Scientist: The target is a bacterial GIY-YIG domain-containing protein: MRSFYVYIMASKRNGTLYVGSTVDLIKRVWQHKQKVVPAFTATYNVHILVYYEIHQSYIEAARREKRFKNWPRQWKINTIEQLNSEWRDLYEDICR

The starting design is a 66-residue minibinder: MRTLENLTIELLKDLKEEWTEALKTGDGNGWALYDEDDNLLLSSTPETIIDFIERIAKTIIEKENQ

Predicted complex (target, then binder):
């Protein structure tokens, strides 16, 4: 059984947004926080994990990620705020 | 101040393998970066990933020559 994560990182509340997918959410968020991601993205300091969701298939995660990428910014913000209205960093929650 | 230079050789090799797999498959490593005005700044492409892999490889070589 393999989990697939679609996630959103932010630089701050309502800041620069990064939409991605991964099979290892903890490791990928750690890479963002250490700025050991493609160098261009590191300059935008997207280091707060503000949203994630779990899928059990690659195809479902890929479809979901594509929807996020095509959504207007306000829809991405609404999705974050539905479960995380304060834009808390969720990283410590997933690392427990 | 290069963040990669602070990593151990072992971690750099693991990082290189992960991003090499991302280049090969595209699966599970797709991404896009949007600024505050909703402009697409960057998305995953072979070139952005290749550049990153090459930087990691250069850093490994530099540390091995210490």
């Amino acid at each position: 059984m393999r989990s697939f994560y679609v996630y959103i990182m932010a630089s701050k509340r309502n800041g620069t947004l990064y939409v991605g997918s991964t099979v290892d959410l903890i490791k990928r968020v750690w890479q963002h926080k250490q700025k050991v991601v493609p160098a261009f993205t590191a300059t935008y300091n997207v280091h707060i994990l503000v949203y994630y969701e779990i899928h059990q298939s690659y195809i479902e995660a890929a479809r979901r990620e594509k929807r996020f990428k095509n959504w207007p910014r306000q829809w991405k913000i609404n999705t974050i705020e539905q479960l995380n209205s304060e834009w808390r960093d969720l990283y410590e929650d997933i690392c427990r | 101040m290069r963040t990669l230079e602070n990593l151990t050789i072992e971690l750099l090799k693991d990082l290189k393998e992960e991003w090499t797999e991302a280049l090969k498959t595209g699966d599970g490593n797709g991404w896009a970066l949007y600024d505050e005005d909703d402009n697409l700044l960057l998305s995953s492409t072979p070139e952005t990933i290749i550049d990153f892999i090459e930087r990691i490889a250069k850093t490994i070589i530099e540390k091995e020559n210490q």

Where does it sit on the target?

Colleague: Its first strand pairs with the target strand running from L17 to T22. Its helices lie against the target's K27 to P38 stretch, and its second strand reaches target F40 and Y44. These structures, like every effect on binding we discuss, are a prediction model's presumably reasonable guesses rather than measurements.

Scientist: Let's compare each variant with the best design so far, the parent sequence. What does A32D do in the binder's first strand?

Colleague: It ranks about the same, so the parent sequence stays. Like alanine, aspartate makes a backbone hydrogen bond with target V19 and rests against target K69. Placing a negative charge near that lysine brings no evident benefit.

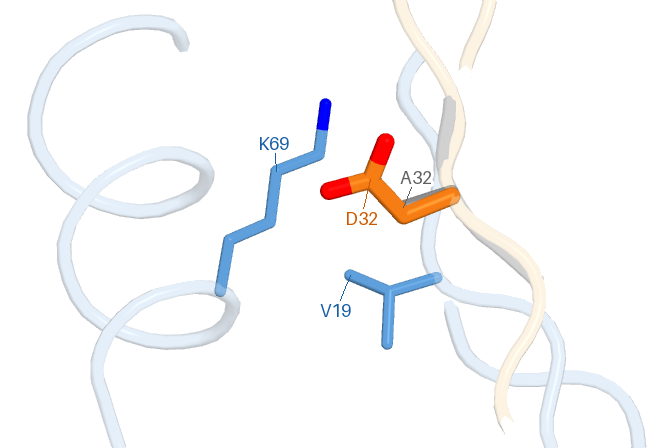
A32D beside target V19 and K69, with the old side chain in gray, the new one in orange and target residues in blue. The close-ups each come from a single predicted structure, whose polar contacts are dashed; the text goes by what most predictions agree on, which may be fewer bonds.

Scientist: What about D38L, in the loop between the binder's strands?

Colleague: The predicted effect is negative. Aspartate lies against target R73, hydrogen-bonds to its backbone and forms a salt bridge with target K76. A leucine side chain can make neither polar interaction, which may explain the drop, though the variant's placement is too uncertain to describe.

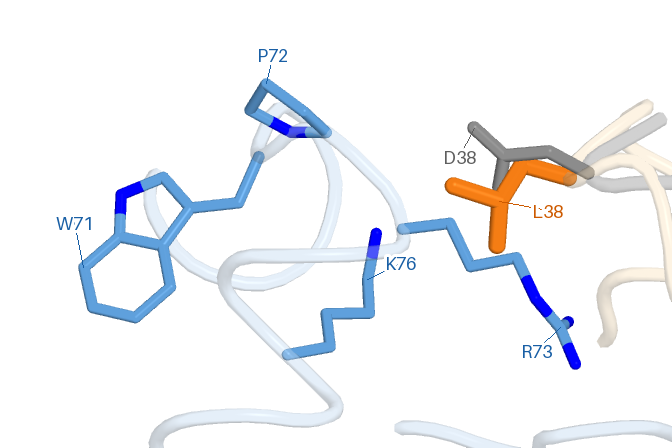
D38L with target W71, P72, R73 and K76.

Scientist: And L42E, in the second strand?

Colleague: It ranks higher and becomes the parent sequence. Leucine rests on target F40, whereas glutamate lies against target A39 and hydrogen-bonds to the F40 backbone. This target loop seems to suit a side chain that can accept a hydrogen bond.

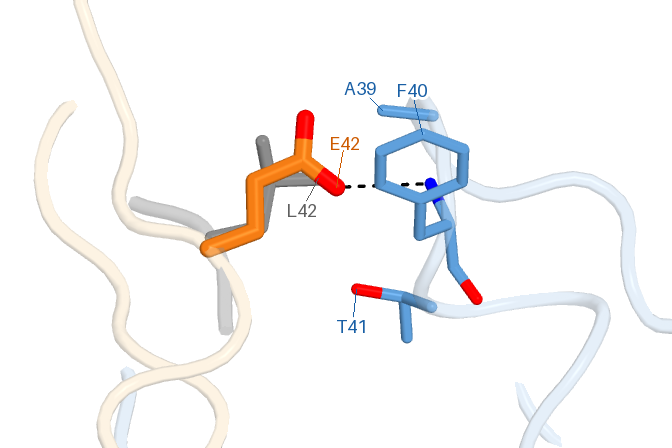
L42E with target A39, F40 and T41.

Scientist: How does D27K fare, in the loop before the first strand?

Colleague: It is a far better predicted binder, and the edit is carried forward. In the parent sequence, aspartate touches target V23, while lysine lies against target Y58. Its long hydrocarbon stem plausibly suits the aromatic ring, although the charge reversal could also contribute.

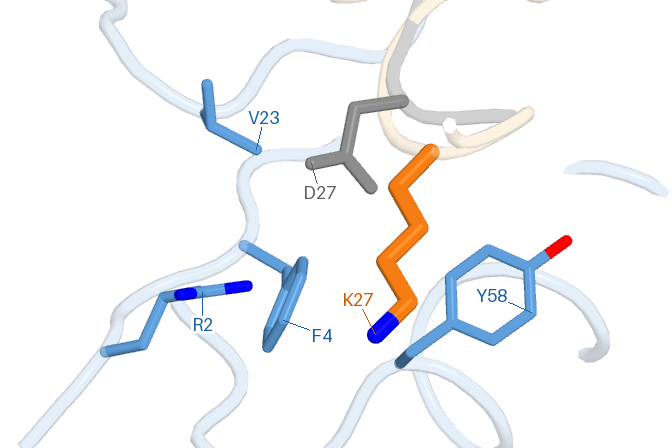
D27K with target R2, F4, V23 and Y58.

Scientist: What happens with D35Y, just after the first strand?

Colleague: That variant ranks far lower. Binder D35 hydrogen-bonds to target R73 through its own backbone, and with tyrosine there is no reliable picture of the complex. Aspartate often stabilizes turns, so a bulky ring might disturb this loop, but the contacts alone don't settle it.

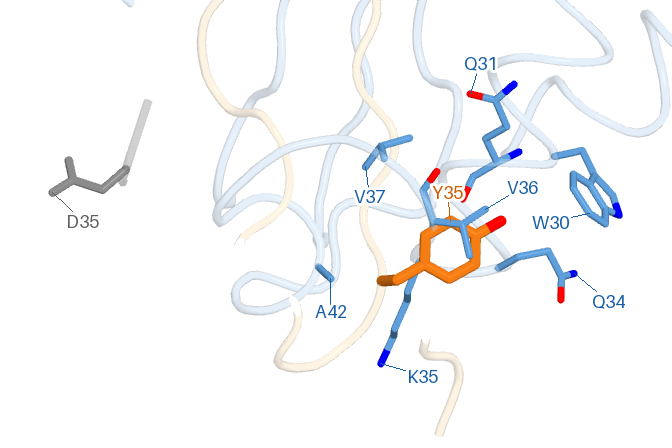
D35Y laid onto the parent sequence's pose, with target residues including W30, Q31, Q34 and V36.

Scientist: And L15A, in the first helix?

Colleague: The predicted effect is strongly negative. Leucine nestles against target Q31 and V36, and the alanine variant cannot be placed with confidence. A methyl group is probably too short to fill the space between this helix and the target.

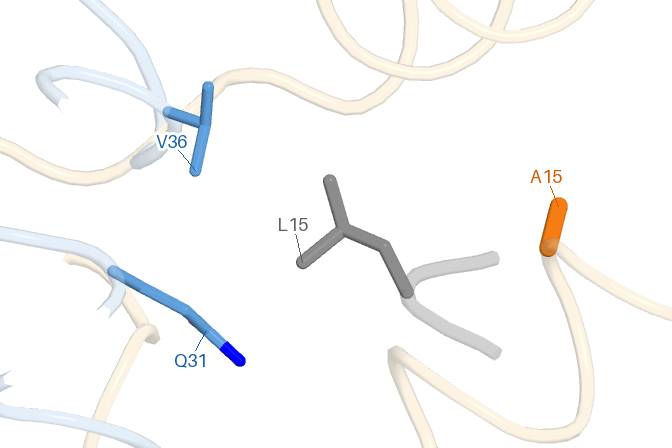
L15A laid onto the parent sequence's pose, with target Q31 and V36.

Scientist: Back in the first strand, what does A32I do?

Colleague: The ranking is essentially unchanged, so alanine stays. Isoleucine keeps the backbone bond to target V19 and the contact with target K69. Since alanine, aspartate and isoleucine fare alike, this position appears to work mainly through its backbone.

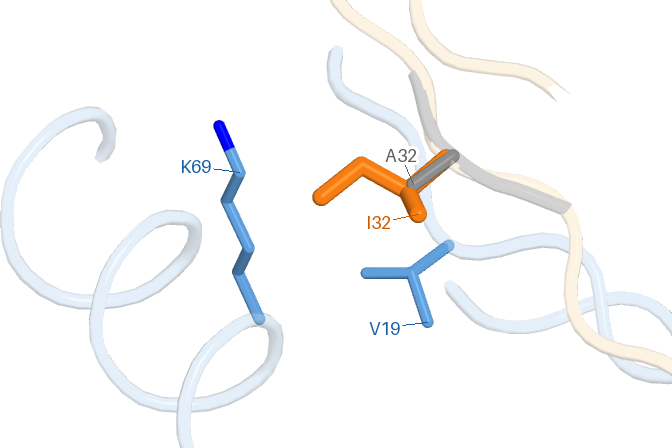
A32I with target V19 and K69.

Scientist: And L33A, next door?

Colleague: It ranks higher and joins the parent sequence. Leucine touches target T16, Y18 and Y44, and alanine keeps Y18 and Y44. Elsewhere, binder W31 loses contact with target A39, but binder E42 gains hydrogen bonds to target Y44 and to the side chain and backbone of target T41. The smaller residue may give that glutamate room to settle in.

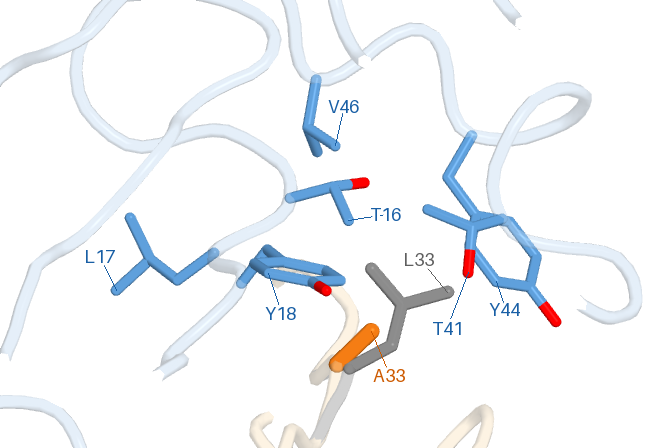
L33A with target T16, L17, Y18, T41, Y44 and V46.

Scientist: How does E18D compare, in the first helix?

Colleague: It is a poorer predicted binder. Both acids form a salt bridge with target R28 and a hydrogen bond to target Q31, so the contacts don't explain the difference. Aspartate's shorter reach or lower helix propensity might.

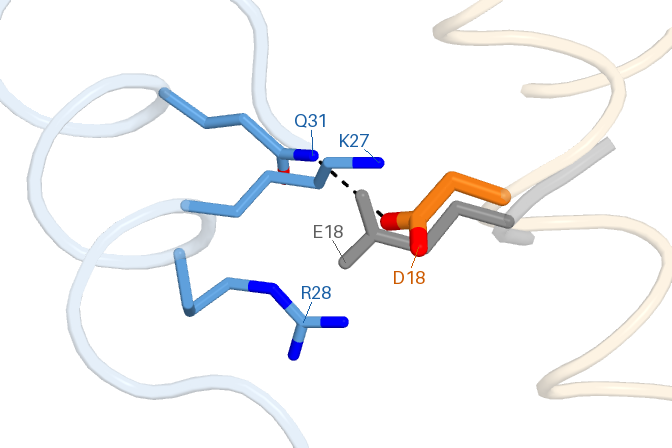
E18D with target K27, R28 and Q31.

Scientist: What about E42M, in the second strand?

Colleague: It ranks lower. Methionine still touches target A39 and F40, but gives up glutamate's hydrogen bonds to target F40, T41 and Y44. Both it and binder A33 lose contact with that tyrosine. Similar length apparently cannot make up for the missing carboxylate.

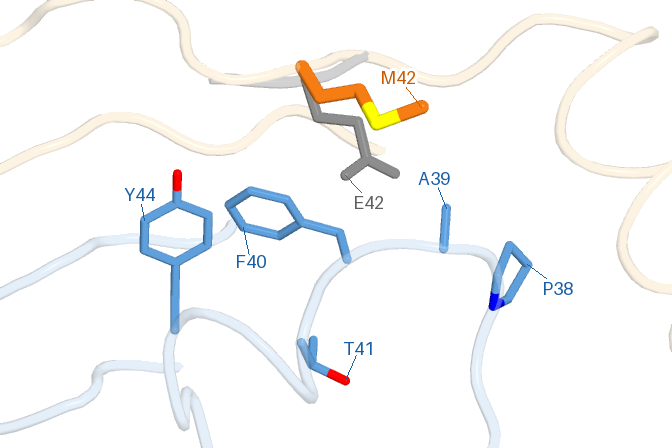
E42M with target P38, A39, F40, T41 and Y44.

Scientist: And Y34L, at the end of the first strand?

Colleague: This is a far poorer predicted binder. Leucine retains the backbone pairing with target L17 and the contact with target K76, but lacks tyrosine's hydrogen bond to the backbone of target K69. Binder E42 also loses its bonds to the side chains of target T41 and Y44. New contacts, from binder L7 to target W30 and binder G26 to target Y58, don't compensate. The tyrosine may help seat the whole strand pair.

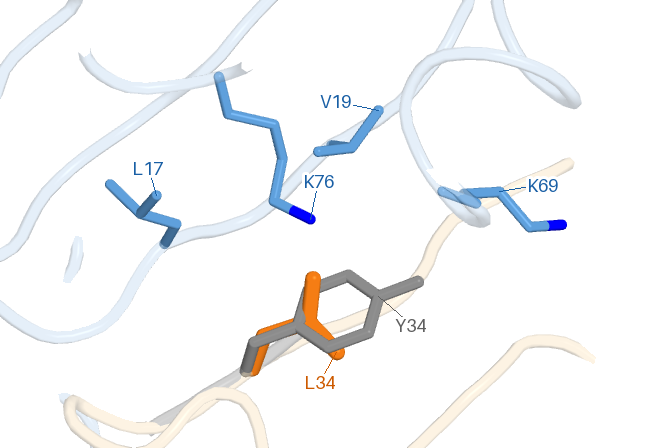
Y34L with target L17, V19, K69 and K76.

Scientist: What does N29D do, in the loop leading into that strand?

Colleague: The predicted effect is negative. Either residue only grazes target S21. The variant even adds hydrogen bonds from the backbones of binder G26 and W31 to target Y58 and E65, respectively, so the contacts leave the drop unexplained.

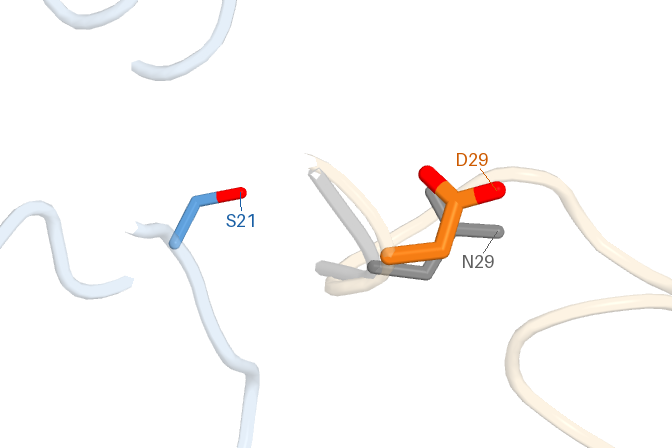
N29D with target S21.

Scientist: And W31D, within the first strand?

Colleague: It ranks far lower. Tryptophan lies against target Y18 and P38. Aspartate hydrogen-bonds to Y18 and touches target G20, but loses P38 and brings its negative charge near target E65. Binder G30 also loses its backbone pairing with target S21, bonding to target K69 instead, and other contacts shift. Lost hydrophobic cover and charge repulsion probably both contribute.

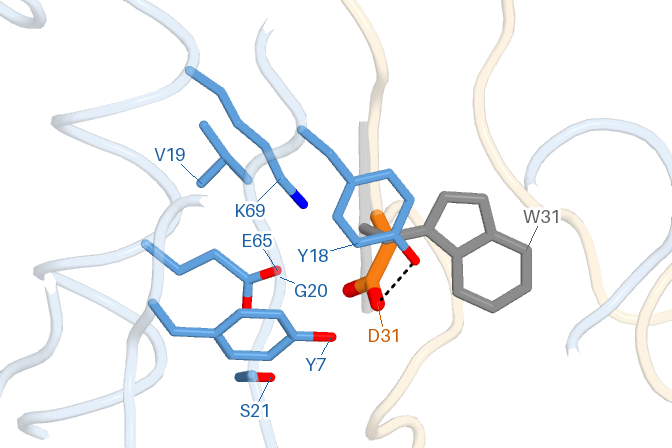
W31D with target residues including Y18, G20, S21, E65 and K69.

Scientist: How does E42W fare in the second strand?

Colleague: Its predicted effect is strongly negative. Of glutamate's partners, tryptophan keeps only target F40, and makes none of the hydrogen bonds. The large, rigid ring is presumably hard to fit where the carboxylate sits.

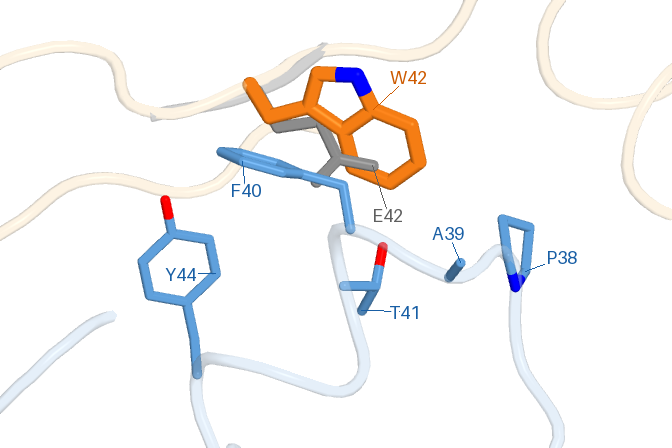
E42W with target P38, A39, F40, T41 and Y44.

Scientist: What about the loop edit N29L?

Colleague: It ranks lower. Leucine, like asparagine, hardly meets target S21. The extra backbone bonds seen with N29D reappear, and binder M1 touches target A42, so again the contacts offer no explanation. With both an acidic and a hydrophobic replacement falling behind, asparagine may suit the loop's shape.

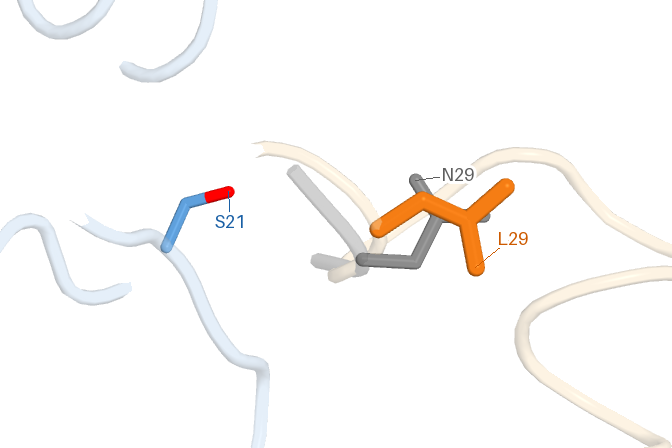
N29L with target S21.

Scientist: And T3G, near the binder's N-terminus?

Colleague: The predicted effect is about neutral, and threonine stays. It rests against target K35 and hydrogen-bonds to its backbone, while glycine merely brushes target Q34, K35 and V36. These peripheral contacts seem dispensable.

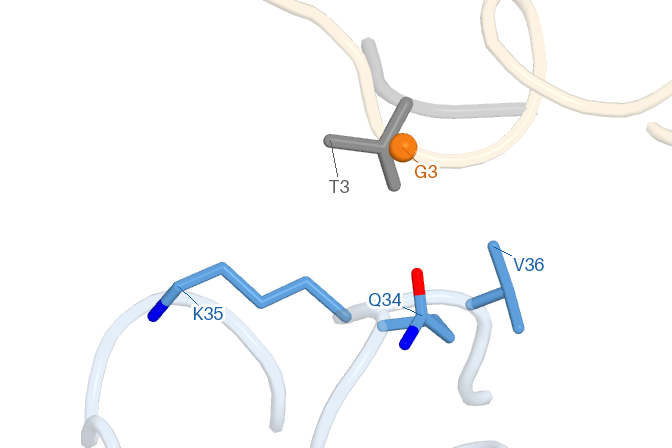
T3G with target Q34, K35 and V36.

Scientist: What does E42V do in the second strand?

Colleague: It gives a poorer predicted binder. Valine only skims target A39, T41 and Y44, and glutamate's hydrogen bonds vanish. Binder A33 and T3 lose their packing against target Y44 and K35, respectively, though binder G26 gains a bond to target Y58. Valine suits strands, but seems too short and nonpolar here.

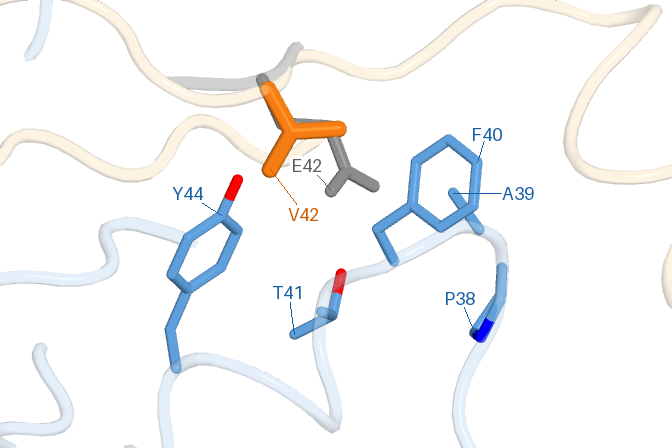
E42V with target P38, A39, F40, T41 and Y44.

Scientist: And W19R, in the first helix?

Colleague: That variant ranks far lower. Tryptophan lies against target R28 and P38 and hydrogen-bonds to target Q31. Arginine keeps the Q31 bond and R28 contact, but loses P38 and sets its positive charge beside that of R28. Binder E42 also loses its bonds to the target backbone, and binder T48 leaves target A39. Repulsion and lost packing likely unsettle this region together.

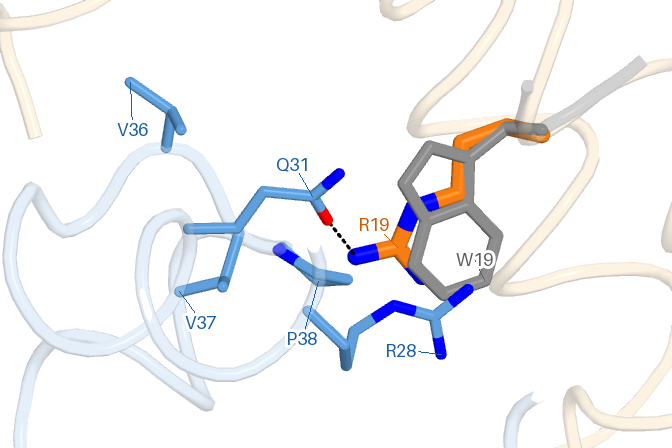
W19R with target R28, Q31, V36, V37 and P38.

Scientist: Which design comes out best overall?

Colleague: The one carrying D27K+L33A+L42E, which ranks far higher than the start and has a confidently predicted interface: MRTLENLTIELLKDLKEEWTEALKTGKGNGWAAYDEDDNLLESSTPETIIDFIERIAKTIIEKENQ

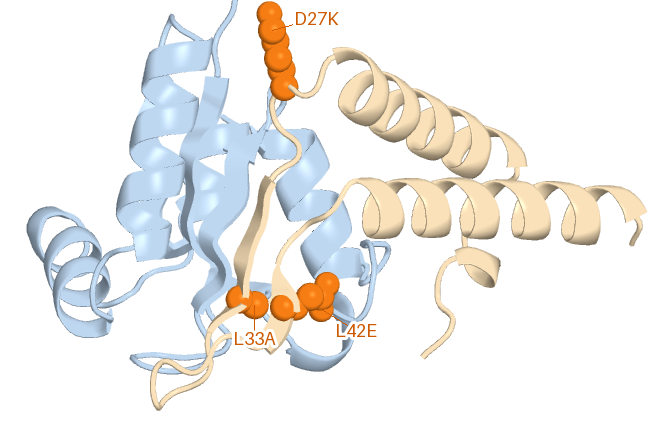
The whole final complex, with the target in pale blue, the binder in pale orange and side chains that differ from the start as orange spheres.

Scientist: So what does this target want from a binder?

Colleague: The predictions favor a strand whose backbone pairs with target L17, V19 and S21, supported by large side chains. Binder W19 and W31 both cover target P38, binder L15 meets target Q31 and V36, and binder Y34 reaches the backbone of target K69. Position 33 does better with alanine than leucine, and position 27 with lysine than aspartate, its side chain ending up against target F4 and Y58.

They also favor specific acids: glutamate at binder 42 for hydrogen bonds with target F40, T41 and Y44, glutamate at 18 opposite target R28, and aspartates at 35 and 38 near target R73. Binder N29 is best kept, while positions 3 and 32 tolerate the edits tried.

They disfavor shrinking the side chains at binder 15, 18 or 34, replacing the acids at 35, 38 or 42 with hydrophobic or aromatic residues, and trading either tryptophan for a like charge beside target R28 or E65.